Target, a transcriptional regulator of the TraR/DksA family (possibly one domain of it): MNDRKAELETLRADLKARLSRFEAHQHREGGALDKDFEEQATQTQNDEVVDSLETETRTELAQIERALERINNGVGDECETCGEAIDPRRLQVLPYTTLCVDCAED
Starting nanobody, with both chains numbered sequentially from 1: QVQLQESGGGLVQAGGSLRLSCAVSGITISHYFMYWYRQAPGKQRELVAIILWLGRTVYADSAKGRFTISRDNTKNTVYLQMDNLKPEDTAVYYCNAQTATDDYWGQGTQVTVSS

Here is the predicted structure of the unmutated complex.
Amino acid sequence: MNDRKAELETLRADLKARLSRFEAHQHREGGALDKDFEEQATQTQNDEVVDSLETETRTELAQIERALERINNGVGDECETCGEAIDPRRLQVLPYTTLCVDCAED
Amino acid sequence: QVQLQESGGGLVQAGGSLRLSCAVSGITISHYFMYWYRQAPGKQRELVAIILWLGRTVYADSAKGRFTISRDNTKNTVYLQMDNLKPEDTAVYYCNAQTATDDYWGQGTQVTVSS
């Protein structure tokens, strides 16, 4: 349990750093669509892919923040759909989950 | 010691399928964004697919609808299922693992698609 929260906090910090780097690239080069941003964009070669990566990163950050909020409120080990306890082994493997196995399959 | 080892490449006819694997040691892949890149002779290395920490995925246009990135955290392995292969998919395919501060690369596996 303590390891889960610390793991999620580490992941949150990494995702925030990644999002900050997208914003910093825009500011450092004075605007949009400059191919000189290759250092971080060598793994992403077009604007649609970069936009998708930013969107998906924000979505994962929101899920991590939701999981942390539930942990801080004392309900991090309860399925948010059915209220049943989430298997501790599932929480260890999927620290960000808010759903038990049965509800996640739906 | 971090190692990323790609496998599963080879020669395949156009329209065929291959499944690439990237076996990882020294890090836990669920804490990394995992990437597949490729590089054809004389061309720049280009992104193929990404799988993020929580399993969300991003694909380059050239891969959408034909390639699927996935992972098995219990085997610490990332996969790229490549279907309906075309000669222009011929390249060395690289596995890459990243956090905001870390950046690890595999040695690559050759995929050759014959017409």
């Amino acid at each position: 349990m303590n390891d889960r929260k610390a793991e999620l906090e580490t992941l949150r910090a990494d995702l925030k750093a990644r999002l900050s780097r997208f914003e910093a690239h825009q500011h450092r080069e004075g605007g949009a669509l400059d191919k000189d941003f290759e250092e971080q964009a060598t793994q992403t070669q077009n604007d649609e892919v970069v936009d998708s990566l930013e969107t998906e990163t924000r979505t994962e950050l929101a899920q991590i923040e939701r999981a942390l909020e539930r942990i801080n409120n004392g309900v991090g080990d309860e399925c948010e759909t059915c209220g049943e306890a989430i298997d501790p082994r599932r929480l260890q493997v999927l620290p960000y989950t808010t759903l038990c196995v049965d509800c996640a399959e739906d | 010691q971090v190692q990323l080892q790609e496998s599963g490449g080879g020669l395949v006819q156009a329209g065929g399928s291959l499944r690439l694997s990237c076996a990882v040691s020294g890090i836990t892949i669920s804490h990394y964004f995992m990437y597949w890149y490729r590089q054809a002779p004389g061309k720049q290395r280009e992104l193929v697919a990404i799988i993020l920490w929580l399993g969300r995925t991003v694909y380059a246009d050239s891969a959408k609808g034909r390639f699927t990135i996935s992972r098995d955290n219990t085997k610490n392995t990332v996969y790229l299922q490549m279907d309906n292969l075309k000669p222009e998919d011929t390249a060395v395919y690289y596995c890459n693992a990243q956090t905001a501060t870390d950046d690890y690369w595999g040695q690559g596996t050759q995929v050759t698609v014959s017409s």

None of the binders described here has been made or tested; the structures and the binding effects alike are computed predictions.

## Design 1: F33I/L54N

The F33I/L54N variant is predicted to bind far less strongly than the parent sequence, here the starting nanobody, which therefore stays the parent. In the parent, Phe33 in CDR1 packs against the target's Leu15, Arg18 and Leu53. Leu54 in CDR2 lies against the target's Glu60, Gln63, Ile64 and Tyr96, and its backbone hydrogen-bonds to Glu60. The model finds no reliable placement for the variant, so its new contacts cannot be read. Polar Asn54 probably suits this partly greasy patch poorly, but the two substitutions are not separated.

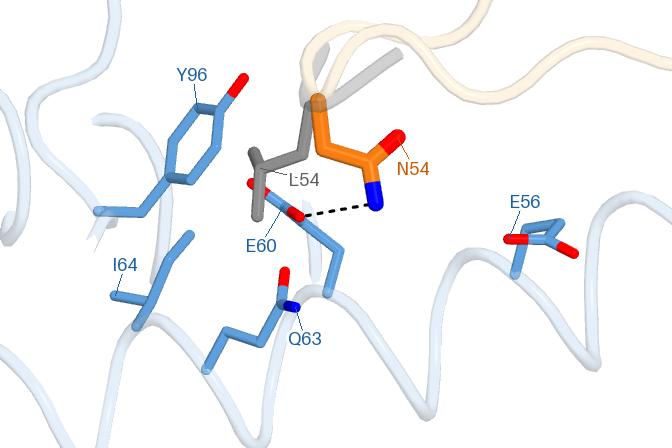
Close-up of L54N, with the old side chain in gray, the new one in orange and the target's Glu56, Glu60, Gln63, Ile64 and Tyr96 in blue. Only one of the repeated predictions is pictured each time, with dashes for its possible hydrogen bonds; the discussion ignores those that don't recur across predictions.

## Design 2: G55N/T99L

Computed for G55N/T99L: weaker binding to the target. Gly55 in CDR2 and Thr99 in CDR3 both use their backbones in the parent, hydrogen-bonding to the target's Glu60 and Arg18 respectively. Asn55 keeps its bond. Leu99 loses the one to Arg18 and packs on the target's Asp14 instead, while the neighboring binder residue Ala100 drops its backbone bond to Arg21. A greasy leucine against a charged aspartate is likely a poor exchange for these polar contacts, though G55N may share the blame. The parent is unchanged.

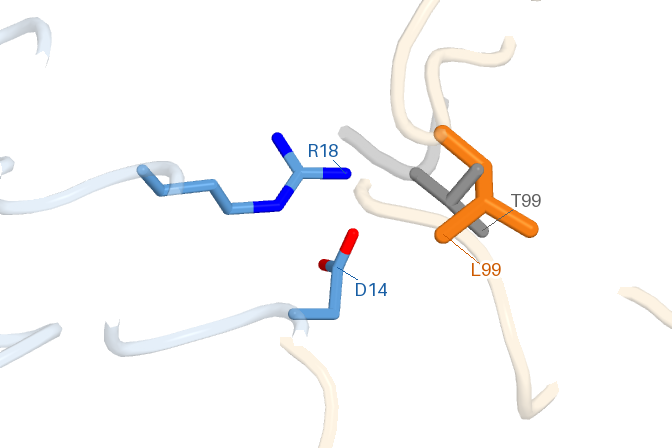
Close-up of T99L, with the target's Asp14 and Arg18.

## Design 3: V58L/T99H

V58L/T99H and its predicted consequence for complex formation with the target: a large loss. Val58, at the far end of CDR2, packs on the target's Ser52, Leu53 and Glu56 in the parent, and Thr99 offers its backbone bond to Arg18. With both replaced, the modelled complex has no dependable arrangement. Leucine is as greasy as valine but larger, so crowding is possible; histidine may equally be at fault. The same parent goes forward.

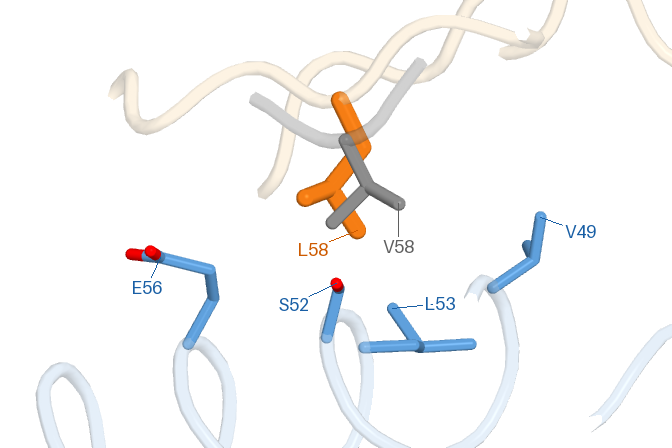
Close-up of V58L, with the target's Val49, Ser52, Leu53 and Glu56.

## Design 4: L52R/L54V

Our model estimates that L52R/L54V greatly diminishes predicted binding. Leu52, in the middle of CDR2, packs on the target's Leu53, Glu56, Thr57 and Glu60 in the parent, with Leu54 close by on Glu60, Gln63, Ile64 and Tyr96. Arginine could in principle pair with the glutamates, yet the model cannot place this variant with confidence. A likely reason is that a long charged side chain replaces a greasy one beside Leu53. Valine at 54 is a milder change, but its share is unknown. The parent stands.

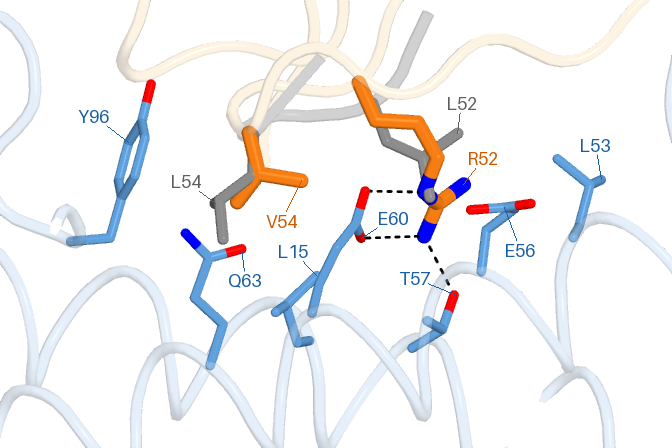
Close-up of L52R and L54V, with the target's Leu15, Leu53, Glu56, Thr57, Glu60, Gln63 and Tyr96.

## Design 5: D103S

Here is the call for D103S: predicted binding is flat. Asp103 sits late in CDR3 and has no lasting contact with the target, and neither does Ser103. Removing a negative charge here seems to matter little, probably because nothing on the target is near enough to feel it. With no improvement, the substitution is not kept.

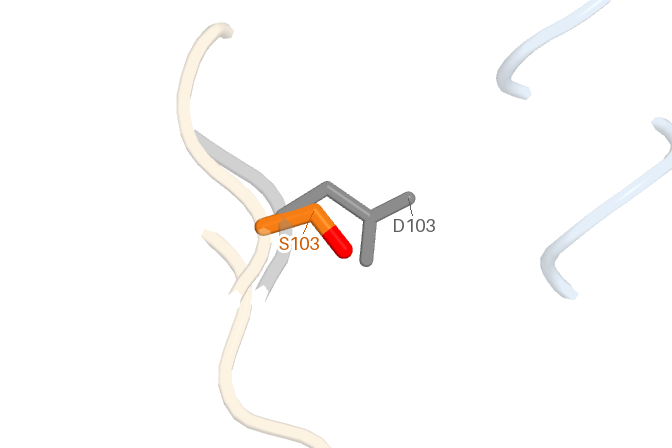
Close-up of D103S, where no target residue is close enough to be drawn.

## Design 6: V58L/A100P

The V58L/A100P variant is expected to bind less strongly than the parent. Leu58 packs on the same target residues as Val58 did: Ser52, Leu53 and Glu56. The visible change is in CDR3. Ala100 makes backbone hydrogen bonds to the target's Asp14 and Arg21, whereas Pro100 only packs on Asp14, Arg18 and Arg21, and Thr99 loses its backbone bond to Arg18. Proline's backbone has less capacity for hydrogen bonding, which may account for the drop, although V58L cannot be cleared. The parent is retained.

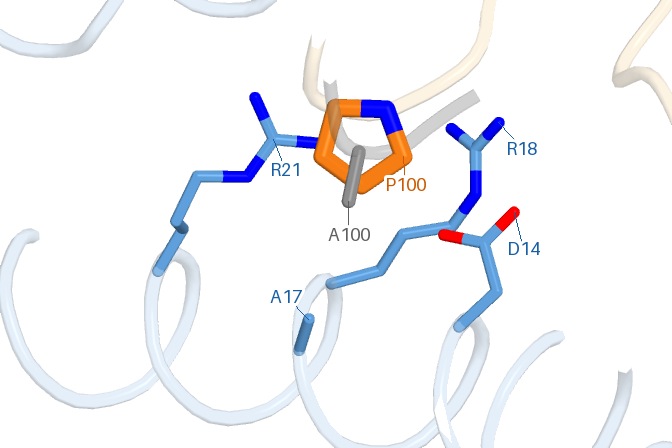
Close-up of A100P, with the target's Asp14, Ala17, Arg18 and Arg21.

## Design 7: L52V/Y59M

Computed for L52V/Y59M: essentially unaltered binding to the target. The shorter Val52 still packs on the target's Glu56 and Glu60 but no longer on Leu53 or Thr57. Residue 59, at the end of CDR2, makes only slight contact with the target's Val49 before and after. Elsewhere, binder residues Ser30 and His31 gain contacts with the target's Val93, Tyr96 and Pro95, while Trp53, Leu54 and Gly55 each lose one. These gains and losses may roughly cancel. Neither substitution is carried forward.

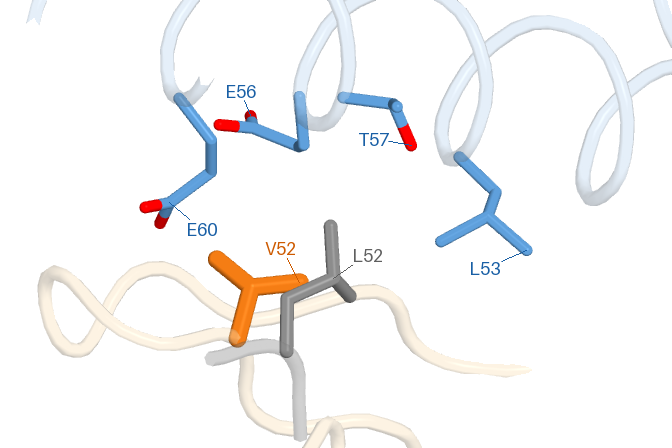
Close-up of L52V, with the target's Leu53, Glu56, Thr57 and Glu60.

## Design 8: F33L/R56K

F33L/R56K and its predicted consequence for complex formation with the target: a loss. Leu33 packs only on the target's Arg18, giving up Leu15 and Leu53. In CDR2, the parent's Arg56 forms a salt bridge with the target's Glu56, packs on Glu56, Thr59 and Glu60, and hydrogen-bonds to Glu60 through its backbone. Lys56 keeps the positive charge and the backbone bond, but not the salt bridge or Thr59. The likely cause is poorer contact at one or both positions. The parent stays.

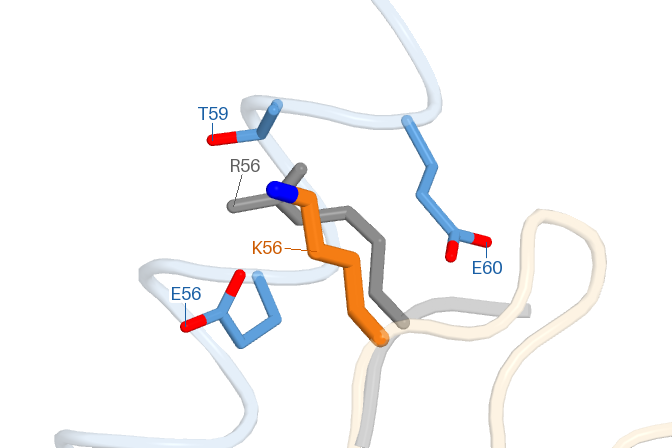
Close-up of R56K, with the target's Glu56, Thr59 and Glu60.

## Design 9: L52K/Q98T

Our model estimates that L52K/Q98T diminishes predicted binding by a wide margin. Leu52 is the greasy CDR2 residue over the target's Leu53, Glu56, Thr57 and Glu60; Gln98, early in CDR3, hydrogen-bonds through its backbone to Arg18. The variant has no trustworthy modelled position. As with arginine in L52R/L54V, a charged side chain at 52 coincides with a collapse, which hints that charge is unwelcome there, but Q98T may contribute. The parent is kept.

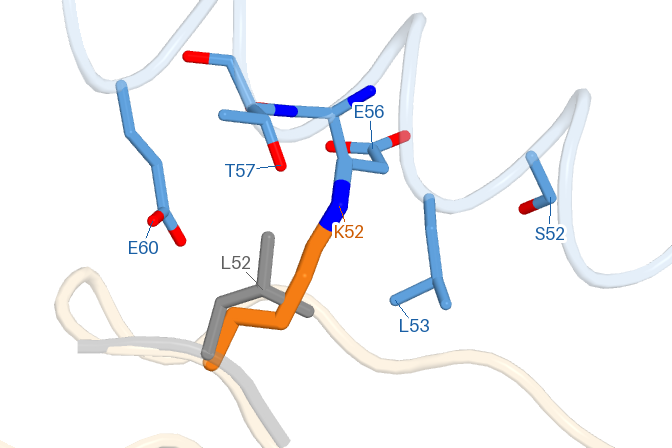
Close-up of L52K, with the target's Ser52, Leu53, Glu56, Thr57 and Glu60.

## Design 10: L54N/R56K

Here is the call for L54N/R56K: predicted binding is sharply down. Two CDR2 positions change together: Leu54, on the target's Glu60, Gln63, Ile64 and Tyr96, and Arg56, which holds the target's Glu56 in a salt bridge. Again the complex cannot be modelled with confidence. Polar Asn54 is a plausible culprit, since it also appears in the similarly poor F33I/L54N, but neither design tests it alone. The parent remains in place.

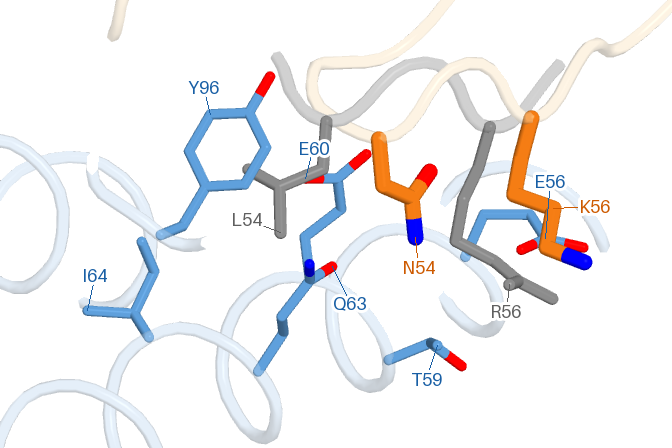
Close-up of L54N and R56K, with the target's Glu56, Thr59, Glu60, Gln63, Ile64 and Tyr96.

## Design 11: L54I

The L54I variant is predicted to bind about as strongly as the parent. Ile54 keeps everything Leu54 had: the backbone hydrogen bond to the target's Glu60 and the packing on Glu60, Gln63, Ile64 and Tyr96. Nearby, the binder's Trp53 trades contact with Asp14 for contact with Ile64. Isoleucine matches leucine in size and greasiness, which probably explains the even result. Leucine is retained.

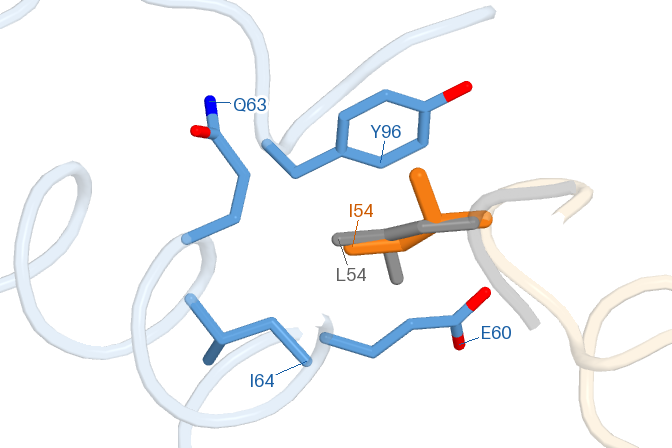
Close-up of L54I, with the target's Glu60, Gln63, Ile64 and Tyr96.

## Design 12: Q98W

Computed for Q98W: much weaker binding to the target. Gln98 touches the target through a backbone hydrogen bond to Arg18. With tryptophan there, the model loses any reliable pose. This is a single substitution, so the effect belongs to it, and the side chain's bulk is the likely problem. The parent is unchanged.

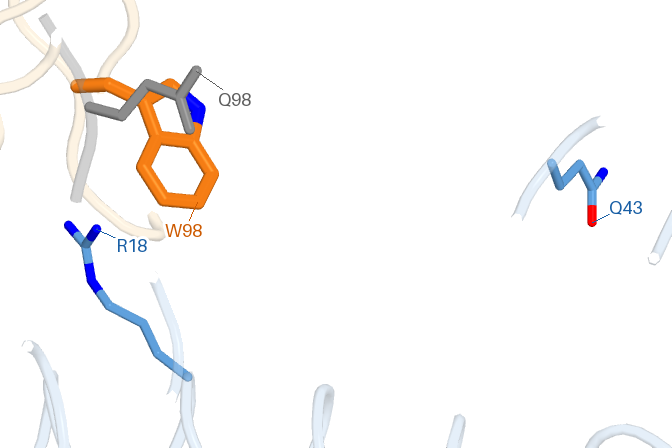
Close-up of Q98W, with the target's Arg18 and Gln43.

## Design 13: Y35F/R56Q

Y35F/R56Q and its predicted consequence for complex formation with the target: a loss. Tyr35, in CDR1, only grazes the target's Arg18 and Leu53, and Phe35 has no steady contact. Gln56 keeps Arg56's packing and its backbone bond to Glu60, but being uncharged it cannot form the salt bridge with the target's Glu56. That missing charge pair is a likely reason. Binder residues Phe33 and Ala100 also lose contacts, with Leu53 and Arg21, and Y35F may play a part. The parent stands.

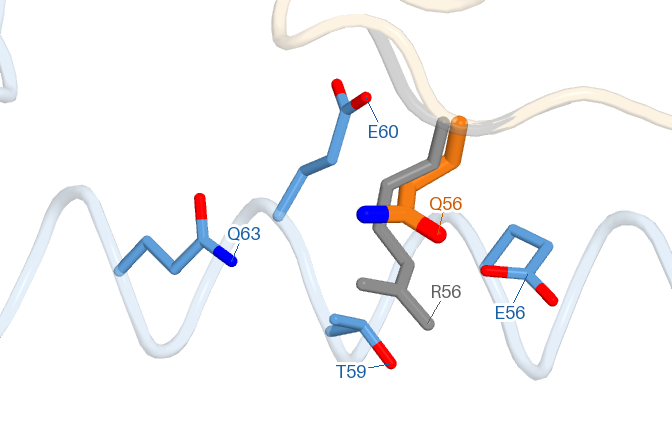
Close-up of R56Q, with the target's Glu56, Thr59, Glu60 and Gln63.

## Design 14: Q98Y

Our model estimates that Q98Y diminishes predicted binding. Tyr98 keeps the backbone hydrogen bond to the target's Arg18 and adds packing on it. However, its neighbors Thr99 and Ala100 lose backbone bonds to Arg18 and Arg21, and the framework's Leu47 picks up only a contact with the target's Gln45. The larger side chain probably disturbs the rest of CDR3. Glutamine stays.

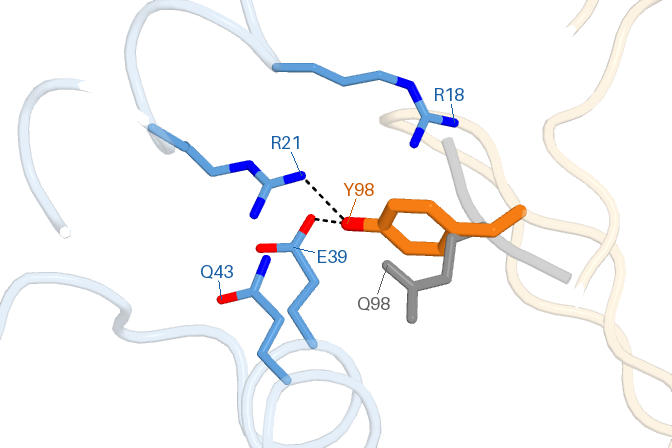
Close-up of Q98Y, with the target's Arg18, Arg21, Glu39 and Gln43.

## Design 15: L54F

Here is the call for L54F: predicted binding is roughly flat. Phe54 repeats all of Leu54's contacts with the target's Glu60, Gln63, Ile64 and Tyr96. Trp53 gains Ile64, while Ala100 loses its bond to Arg21. An aromatic ring is evidently tolerated in the model, probably because it is still greasy. The parent keeps Leu54.

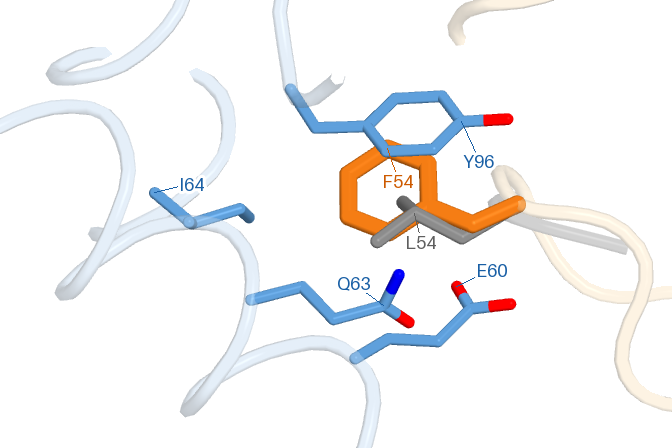
Close-up of L54F, with the target's Glu60, Gln63, Ile64 and Tyr96.

## Design 16: S30R/D102E

The S30R/D102E variant is predicted to bind more strongly than the parent, and becomes the new parent sequence. Ser30 in CDR1 has no steady contact with the target. Arg30 forms a salt bridge with the target's Glu7, hydrogen-bonds through its side chain to the backbone of Gln92 and Val93, and packs on Pro95. Residue 102 in CDR3 stays out of contact and keeps its negative charge. The new charge pair is the likely source of the gain, though D102E is not tested separately.

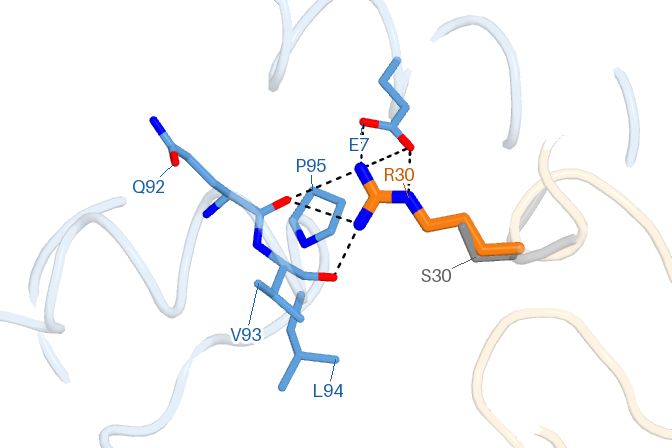
Close-up of S30R, with the target's Glu7, Gln92, Val93, Leu94 and Pro95.

## Design 17: W53F

Computed for W53F, on top of S30R/D102E: much tighter binding to the target. It becomes the parent in turn. Trp53, in CDR2, packs on the target's Leu11, Asp14 and Leu15, with a backbone hydrogen bond to Glu60. Phe53 makes exactly the same contacts. The smaller aromatic ring may simply fit better, but the contacts do not explain so large a gain.

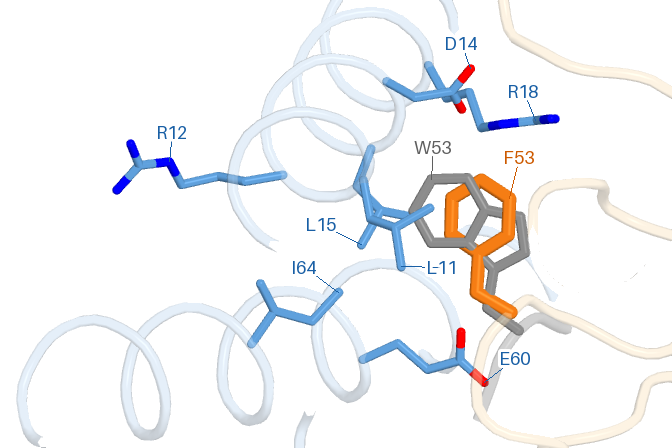
Close-up of W53F, with the target's Leu11, Arg12, Asp14, Leu15, Arg18, Glu60 and Ile64.

## Overall best

The best design carries S30R, D102E and W53F, and is predicted to bind far more strongly than the starting nanobody: QVQLQESGGGLVQAGGSLRLSCAVSGITIRHYFMYWYRQAPGKQRELVAIILFLGRTVYADSAKGRFTISRDNTKNTVYLQMDNLKPEDTAVYYCNAQTATEDYWGQGTQVTVSS

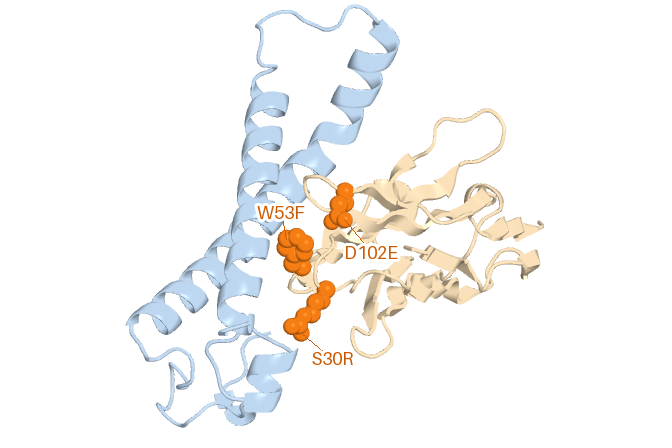
The whole final complex, with the target in pale blue, the binder in pale orange and the side chains that differ from the start as orange spheres.

## What this target wants from a binder

The predictions favor a greasy CDR2 flanked by positive charge. At 54, leucine, isoleucine and phenylalanine perform alike, while asparagine appears only in pairs predicted to do much worse. At 52, leucine is the safe choice; valine is tolerated alongside Y59M, and both pairs with a charged residue there fare badly. Position 53 favors phenylalanine over tryptophan.

Arginine suits 56, facing the target's Glu56: lysine and glutamine lose the salt bridge wherever the model can place them, and appear only in weaker predicted pairs. Arginine at 30 probably helps by reaching the target's Glu7. Phe33 and Val58 are best left alone, though their replacements were never tested singly.

CDR3 works mainly through its backbone, against the target's Asp14, Arg18 and Arg21. Avoid large aromatics at 98, and be wary of changing 99 or placing proline at 100, where the evidence comes only from pairs. Position 103 appears tolerant, on the evidence of serine alone.